Researcher: The starting design is an 84-residue minibinder against carbonic anhydrase from Spirochaeta thermophila.

Target: MSQWICLLTCMDGRIQRPVLEFLLQRHPGAFVDTITEPGMDGLLATHRLEEIPGLLRKLEISLETHGARTIYVAGHTDCAGNPVDEAAHLAHFRRGIHLLTEHFPGIPVSGLWVGPTWEVASVEA

Starting design: NLSELIEEVMDLLDELFELIEAFPDHPKHGEIAEARKFYFRAQMEAARRGDEEALRELIEILREYIRELRRELRRWRRERRRHQ

How does it sit on the target?

Modeller: Every structure and outcome here is computed, and none is measured. The binder uses two helices. On helix 1, Ile6 rests on the target's Pro105, Met10, Asp11 and Asp14 gather around its Arg69, and Phe17 lies against its Trp4 and His66. On helix 2, Arg36, Lys37, Phe40 and Arg41 meet the target's helical stretch from Leu63 to Thr65, while Met44, Ala47 and Arg48 face His103 and the loop that follows it.

Researcher: What does Met44Gln do, on helix 2?

Modeller: It is predicted to leave the stability of the complex about the same. Methionine lies against the target's Phe104 and Ile107, whereas the more polar glutamine only grazes His103, Phe104 and Pro105. That hydrophobic contact seems dispensable, but with nothing gained, Met44 stays.

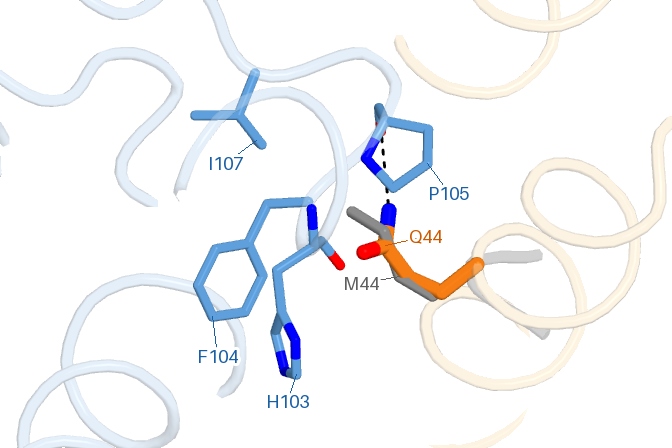
Met44Gln, with the old side chain in gray, the new one in orange and the target's His103, Phe104, Pro105 and Ile107 in blue. Throughout, dashed lines are the polar contacts of just the one model drawn; some don't hold up in repeat predictions, and the text doesn't count them.

Researcher: And Arg48Lys, a turn further along?

Modeller: That is predicted to destabilize the complex greatly. Arginine hydrogen-bonds to the backbone of the target's His103 and leans on Pro105, and the lysine variant has no reliable placement. The charge is unchanged, so arginine's reach and flat guanidinium group probably matter.

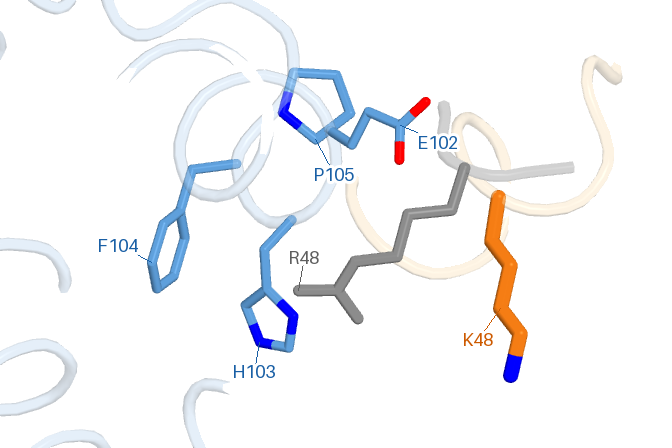
Arg48Lys, laid onto the earlier design's pose, beside the target's Glu102 to Pro105.

Researcher: How does Lys37Tyr fare?

Modeller: A large destabilization is predicted. Lysine rests against the target's Thr65, and with tyrosine the binder's position becomes uncertain. A rigid ring may fit poorly here, or the positive charge may be missed near the target's Glu64.

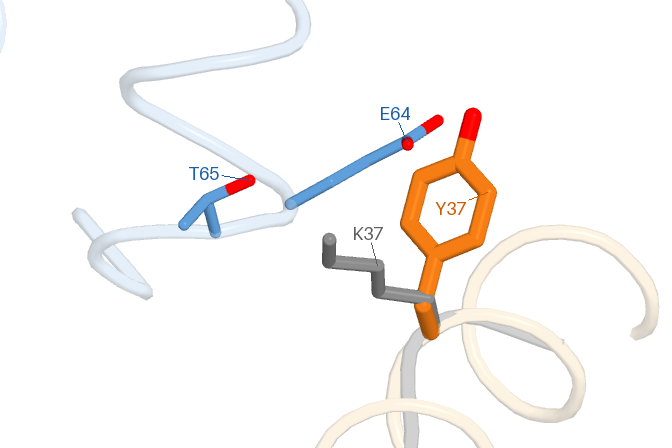
Lys37Tyr, laid onto the earlier design's pose, near the target's Glu64 and Thr65.

Researcher: What about its neighbour, with Arg36Gln?

Modeller: This too is predicted to destabilize the complex severely. Arginine donates a hydrogen bond to the backbone of the target's Glu64. Glutamine can also donate, but it is shorter and neutral and may not reach. No dependable binding arrangement emerges.

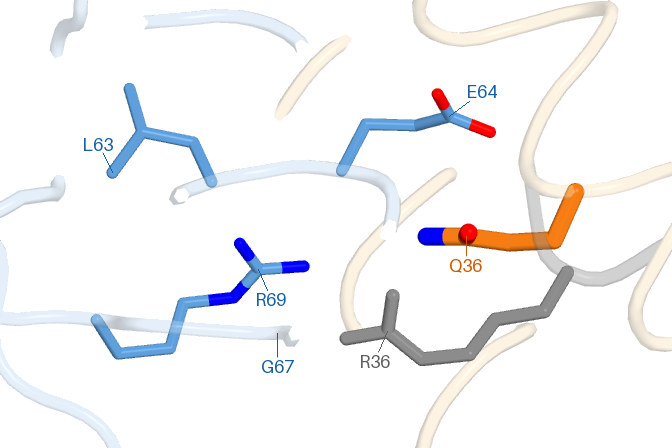
Arg36Gln with the target's Leu63, Glu64, Gly67 and Arg69.

Researcher: On helix 1, what happens with Phe17Ile?

Modeller: It is predicted to destabilize the complex. The phenylalanine ring lies against the target's Trp4 and His66, while the isoleucine variant cannot be placed with confidence. Isoleucine is shorter and branches next to the backbone, which may suit this spot poorly.

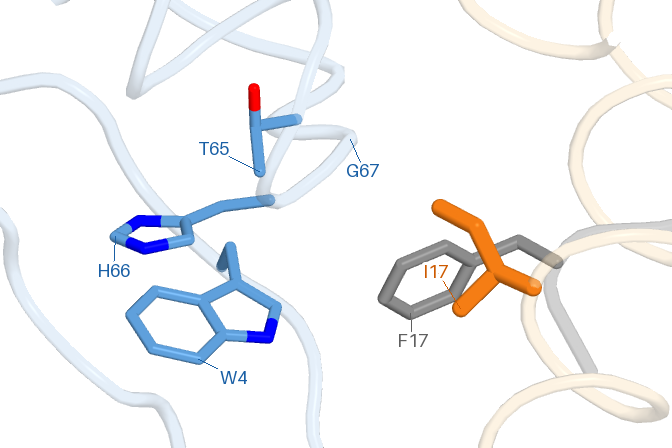
Phe17Ile with the target's Trp4, Thr65, His66 and Gly67.

Researcher: And Phe40Leu, on helix 2?

Modeller: Predicted stability hardly changes. Phenylalanine covers the target's Leu63 and Glu64, and leucine keeps only Glu64. New contacts elsewhere may compensate: the binder's Met10 meets Gly106, its Lys37 meets Glu64, and its Gln43 hydrogen-bonds to the backbone of Pro105. The starting design remains the best design so far.

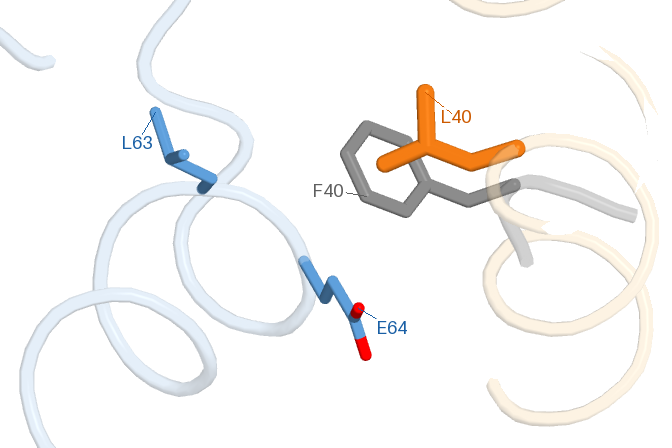
Phe40Leu with the target's Leu63 and Glu64.

Researcher: What does Arg36Met give?

Modeller: A strongly destabilized complex is the prediction. Methionine is long and flexible, but cannot donate arginine's hydrogen bond to the target's Glu64 backbone, and the binder finds no convincing position. Length alone appears insufficient.

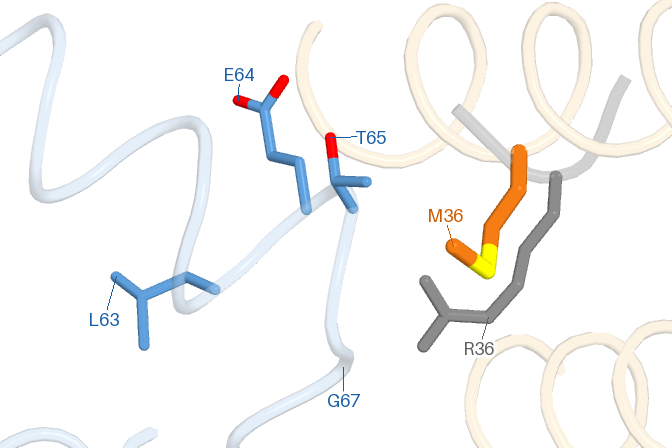
Arg36Met with the target's Leu63, Glu64, Thr65 and Gly67.

Researcher: How about Tyr39Phe, also on helix 2?

Modeller: It is predicted to stabilize the complex, and it is carried forward. Neither ring touches the target consistently, so the contacts do not explain the gain. Removing the hydroxyl might help the binder's own helices pack.

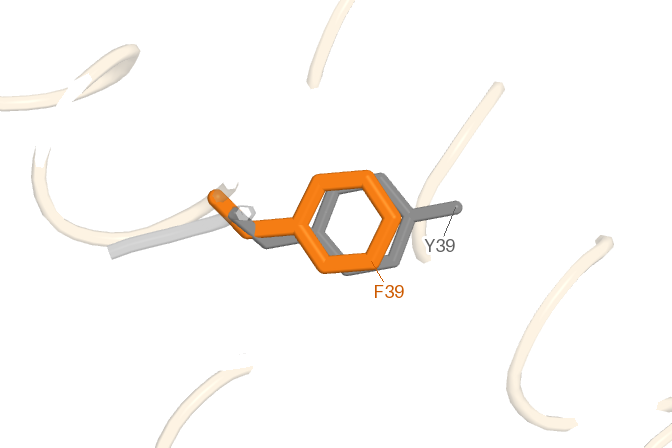
Tyr39Phe, with no target residue close enough to be drawn.

Researcher: On that background, what does Arg36Leu do?

Modeller: Against the best design so far, it is predicted to destabilize the complex sharply. The variant has no trustworthy placement. Leucine is short and nonpolar, with nothing to offer the backbone carbonyl of the target's Glu64.

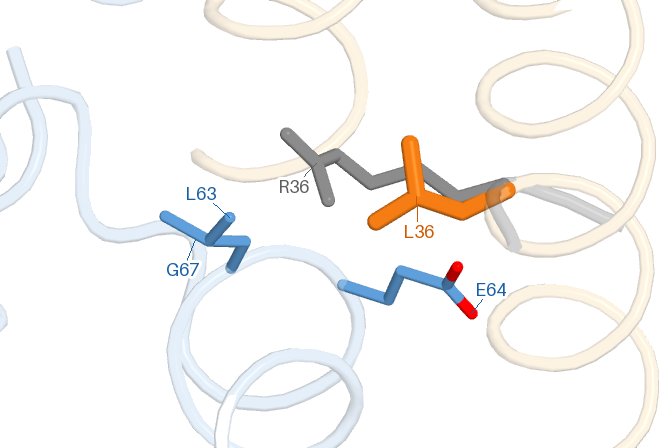
Arg36Leu, laid onto the earlier design's pose, near the target's Leu63, Glu64 and Gly67.

Researcher: And Phe40Met?

Modeller: The prediction is a large loss of stability. Phenylalanine's contacts with the target's Leu63 and Glu64 give way to an uncertain arrangement. Since leucine is tolerated in the starting design, the site may need firm hydrophobic bulk that a slender, flexible methionine does not supply.

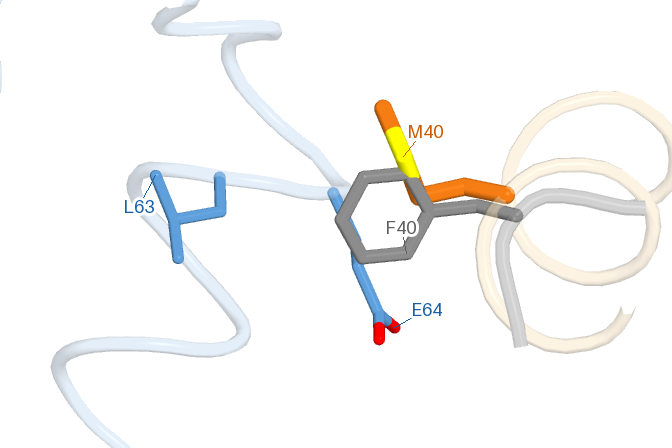
Phe40Met with the target's Leu63 and Glu64.

Researcher: What about Arg36Tyr?

Modeller: It is predicted to destabilize the complex greatly. Tyrosine does lie against the target's Glu64 and hydrogen-bond to its Arg69, but the bond to the Glu64 backbone is gone, and the binder's Met44 loses touch with Ile107. The new contacts apparently cannot replace what arginine provides.

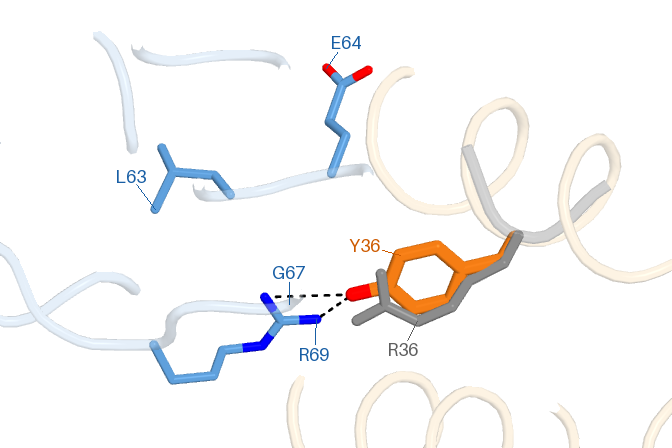
Arg36Tyr with the target's Leu63, Glu64, Gly67 and Arg69.

Researcher: How does Gln43Val, on the same helix, compare?

Modeller: This substitution is predicted to stabilize the complex, and it joins Tyr39Phe in the best design so far. Glutamine only brushes the target's Pro105, and valine makes no lasting contact. However, the binder's Arg48 gains a further hydrogen bond to His103, while its Met44 loses Ile107. The benefit may be indirect, through a small shift in how helix 2 sits.

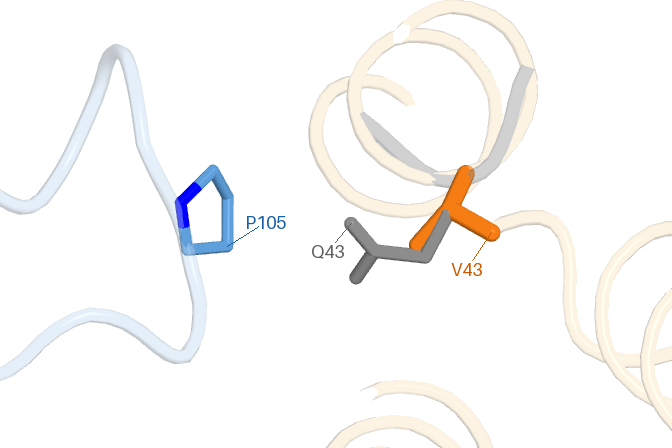
Gln43Val beside the target's Pro105.

Researcher: What comes of Phe40Arg?

Modeller: The complex is predicted to be far less stable. Phenylalanine now touches the target's Ile107 as well as Leu63 and Glu64, and the arginine variant lacks a credible placement. Putting a flexible, charged side chain against leucine and isoleucine is probably costly, even with a glutamate nearby.

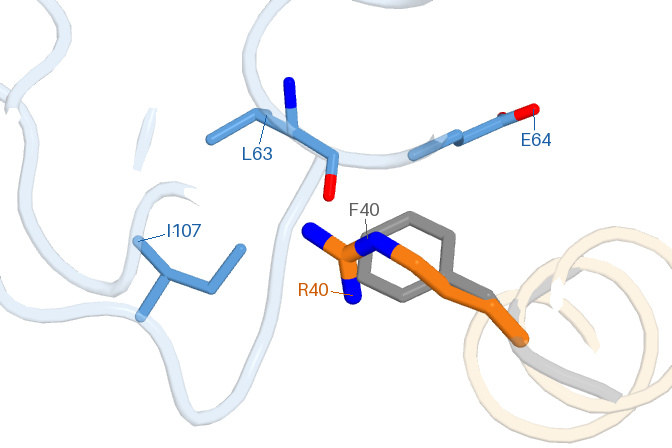
Phe40Arg, laid onto the earlier design's pose, near the target's Leu63, Glu64 and Ile107.

Researcher: And next door, Arg41Ala?

Modeller: That is predicted to destabilize the complex substantially. Arginine forms salt bridges with the target's Glu60 and Glu64 and lies along the latter. Alanine has neither the charge nor the reach, which likely explains why the binder's position becomes uncertain.

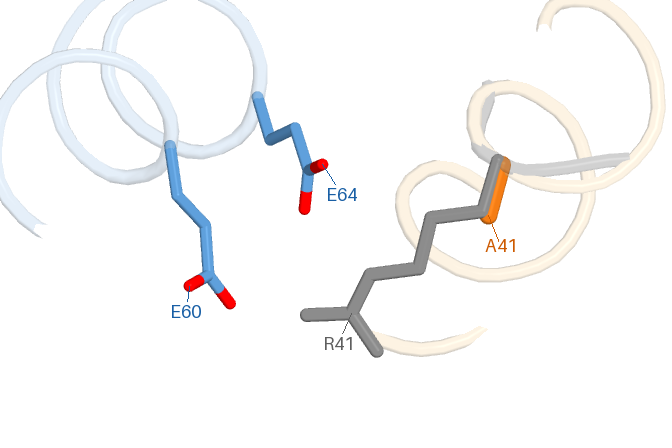
Arg41Ala, laid onto the earlier design's pose, opposite the target's Glu60 and Glu64.

Researcher: What about Arg41Lys?

Modeller: It is predicted to be roughly neutral for the complex. Lysine keeps both salt bridges and the contact along Glu64, and the binder's Phe40 picks up the target's Phe104. Either long, positive side chain seems to serve. Arg41 is retained.

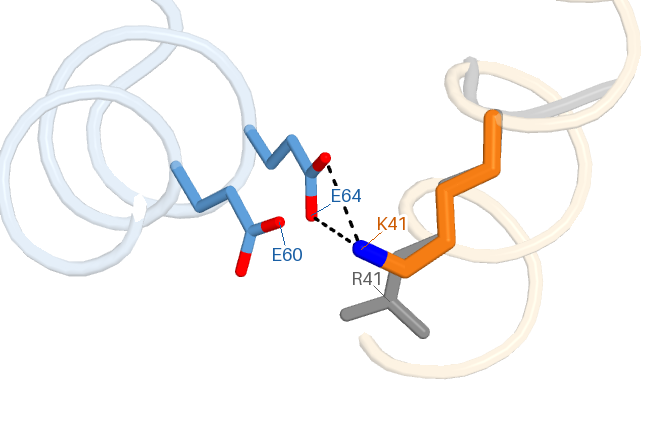
Arg41Lys with the target's Glu60 and Glu64.

Researcher: How does Arg48Asn do?

Modeller: A steep drop in stability is predicted. Arginine by now hydrogen-bonds to both the backbone and side chain of the target's His103, and rests on that residue and Pro105. Asparagine is probably too short to do the same, and no reliable arrangement is found.

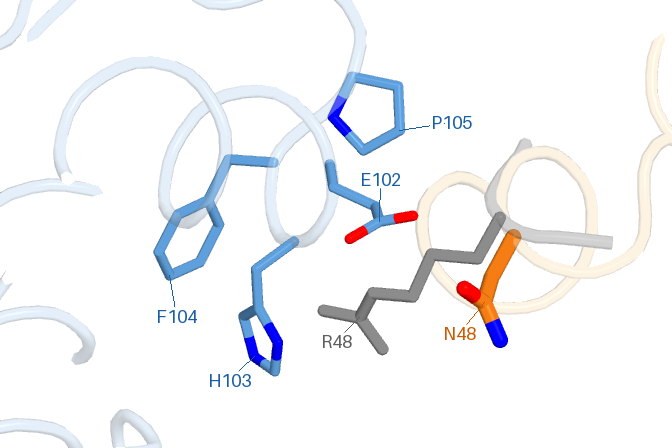
Arg48Asn, laid onto the earlier design's pose, beside the target's Glu102 to Pro105.

Researcher: Back on helix 1, what does Asp14Gln change?

Modeller: The complex is predicted to be about as stable as before. Glutamine still touches the target's Arg69 but gives up aspartate's salt bridge, so that charge pair seems to contribute little. Asp14 stays.

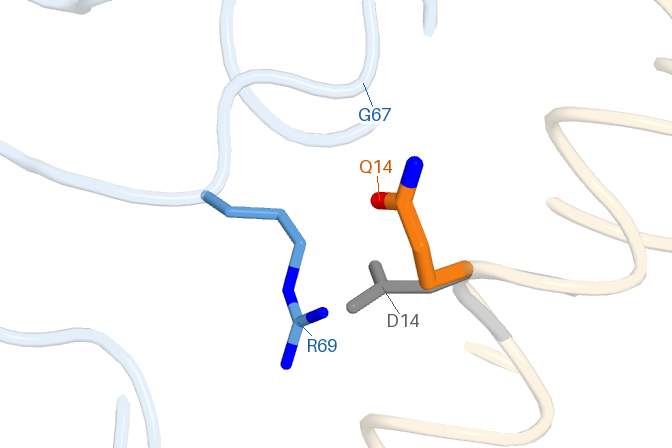
Asp14Gln with the target's Gly67 and Arg69.

Researcher: And Ala47Val, on helix 2?

Modeller: It is predicted to destabilize the complex heavily. Valine, like alanine, touches the target's Pro105, and the binder's Met44 now does too. But the binder's Ile6 loses Pro105, and its Arg48 loses the side-chain hydrogen bond and packing with His103. The extra bulk may wedge the binder away from this loop.

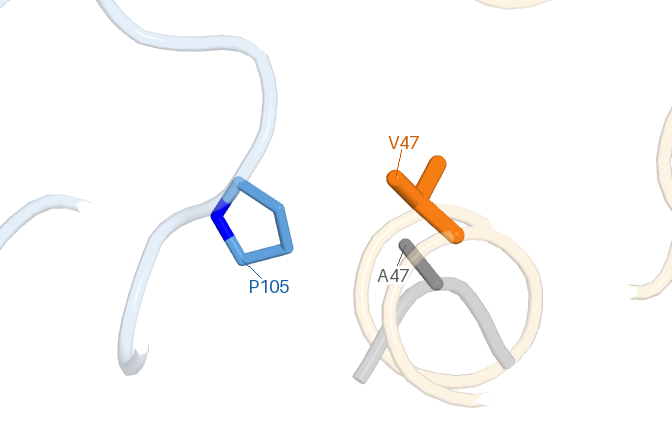
Ala47Val beside the target's Pro105.

Researcher: What happens with Phe17Met, on helix 1?

Modeller: It is predicted to stabilize the complex, and it is kept. Phenylalanine lies against the target's Trp4, His66 and Gly67, whereas methionine only skims Glu64 through Gly67. Meanwhile the binder's Glu18 gains contact with the target's Met1, and its Glu21 hydrogen-bonds to the backbone of Ser2. A pliable, unbranched side chain may let helix 1 settle against the target's N-terminus in a way the stiffer phenylalanine and isoleucine do not.

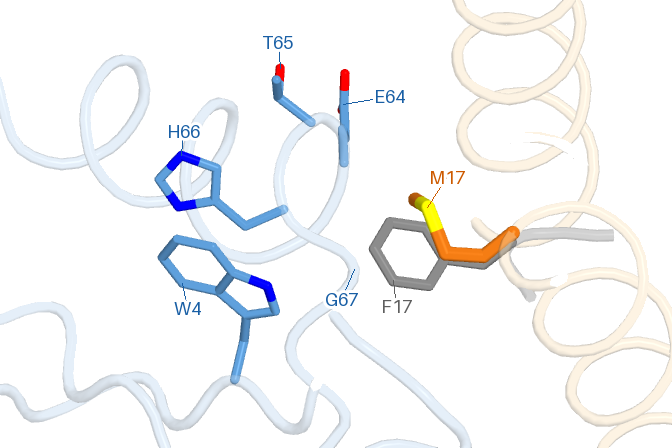
Phe17Met with the target's Trp4 and Glu64 to Gly67.

Researcher: Which design is best overall?

Modeller: The one carrying Phe17Met/Tyr39Phe/Gln43Val. It is predicted to form a much more stable complex than the starting design, and its interface is modelled with confidence.

Final design: NLSELIEEVMDLLDELMELIEAFPDHPKHGEIAEARKFFFRAVMEAARRGDEEALRELIEILREYIRELRRELRRWRRERRRHQ

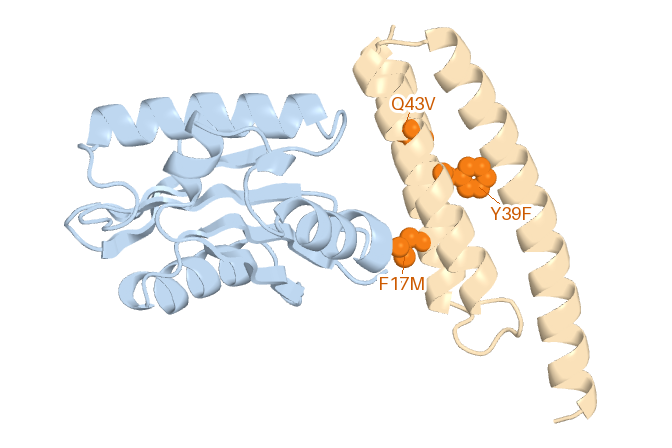
The whole final complex, with the target in pale blue, the binder in pale orange and the side chains that differ from the start as orange spheres.

Researcher: So what does this target want from a binder?

Modeller: The predictions favor an interface carried by helix 2, with arginines at binder positions 36 and 48 hydrogen-bonding to the target's backbone at Glu64 and His103. Between them, they favor arginine or lysine at 41 for the target's Glu60 and Glu64, phenylalanine or leucine at 40 beside Glu64, and a small alanine at 47 against Pro105. Lysine is preferred to tyrosine at 37. Methionine at 17, phenylalanine at 39 and valine at 43 help despite making little or no direct contact, while positions 14 and 44 tolerate glutamine.

The predictions argue against replacing Arg36 or Arg48, even with lysine at 48, and against alanine at 41, methionine or arginine at 40, added bulk at 47 and isoleucine at 17.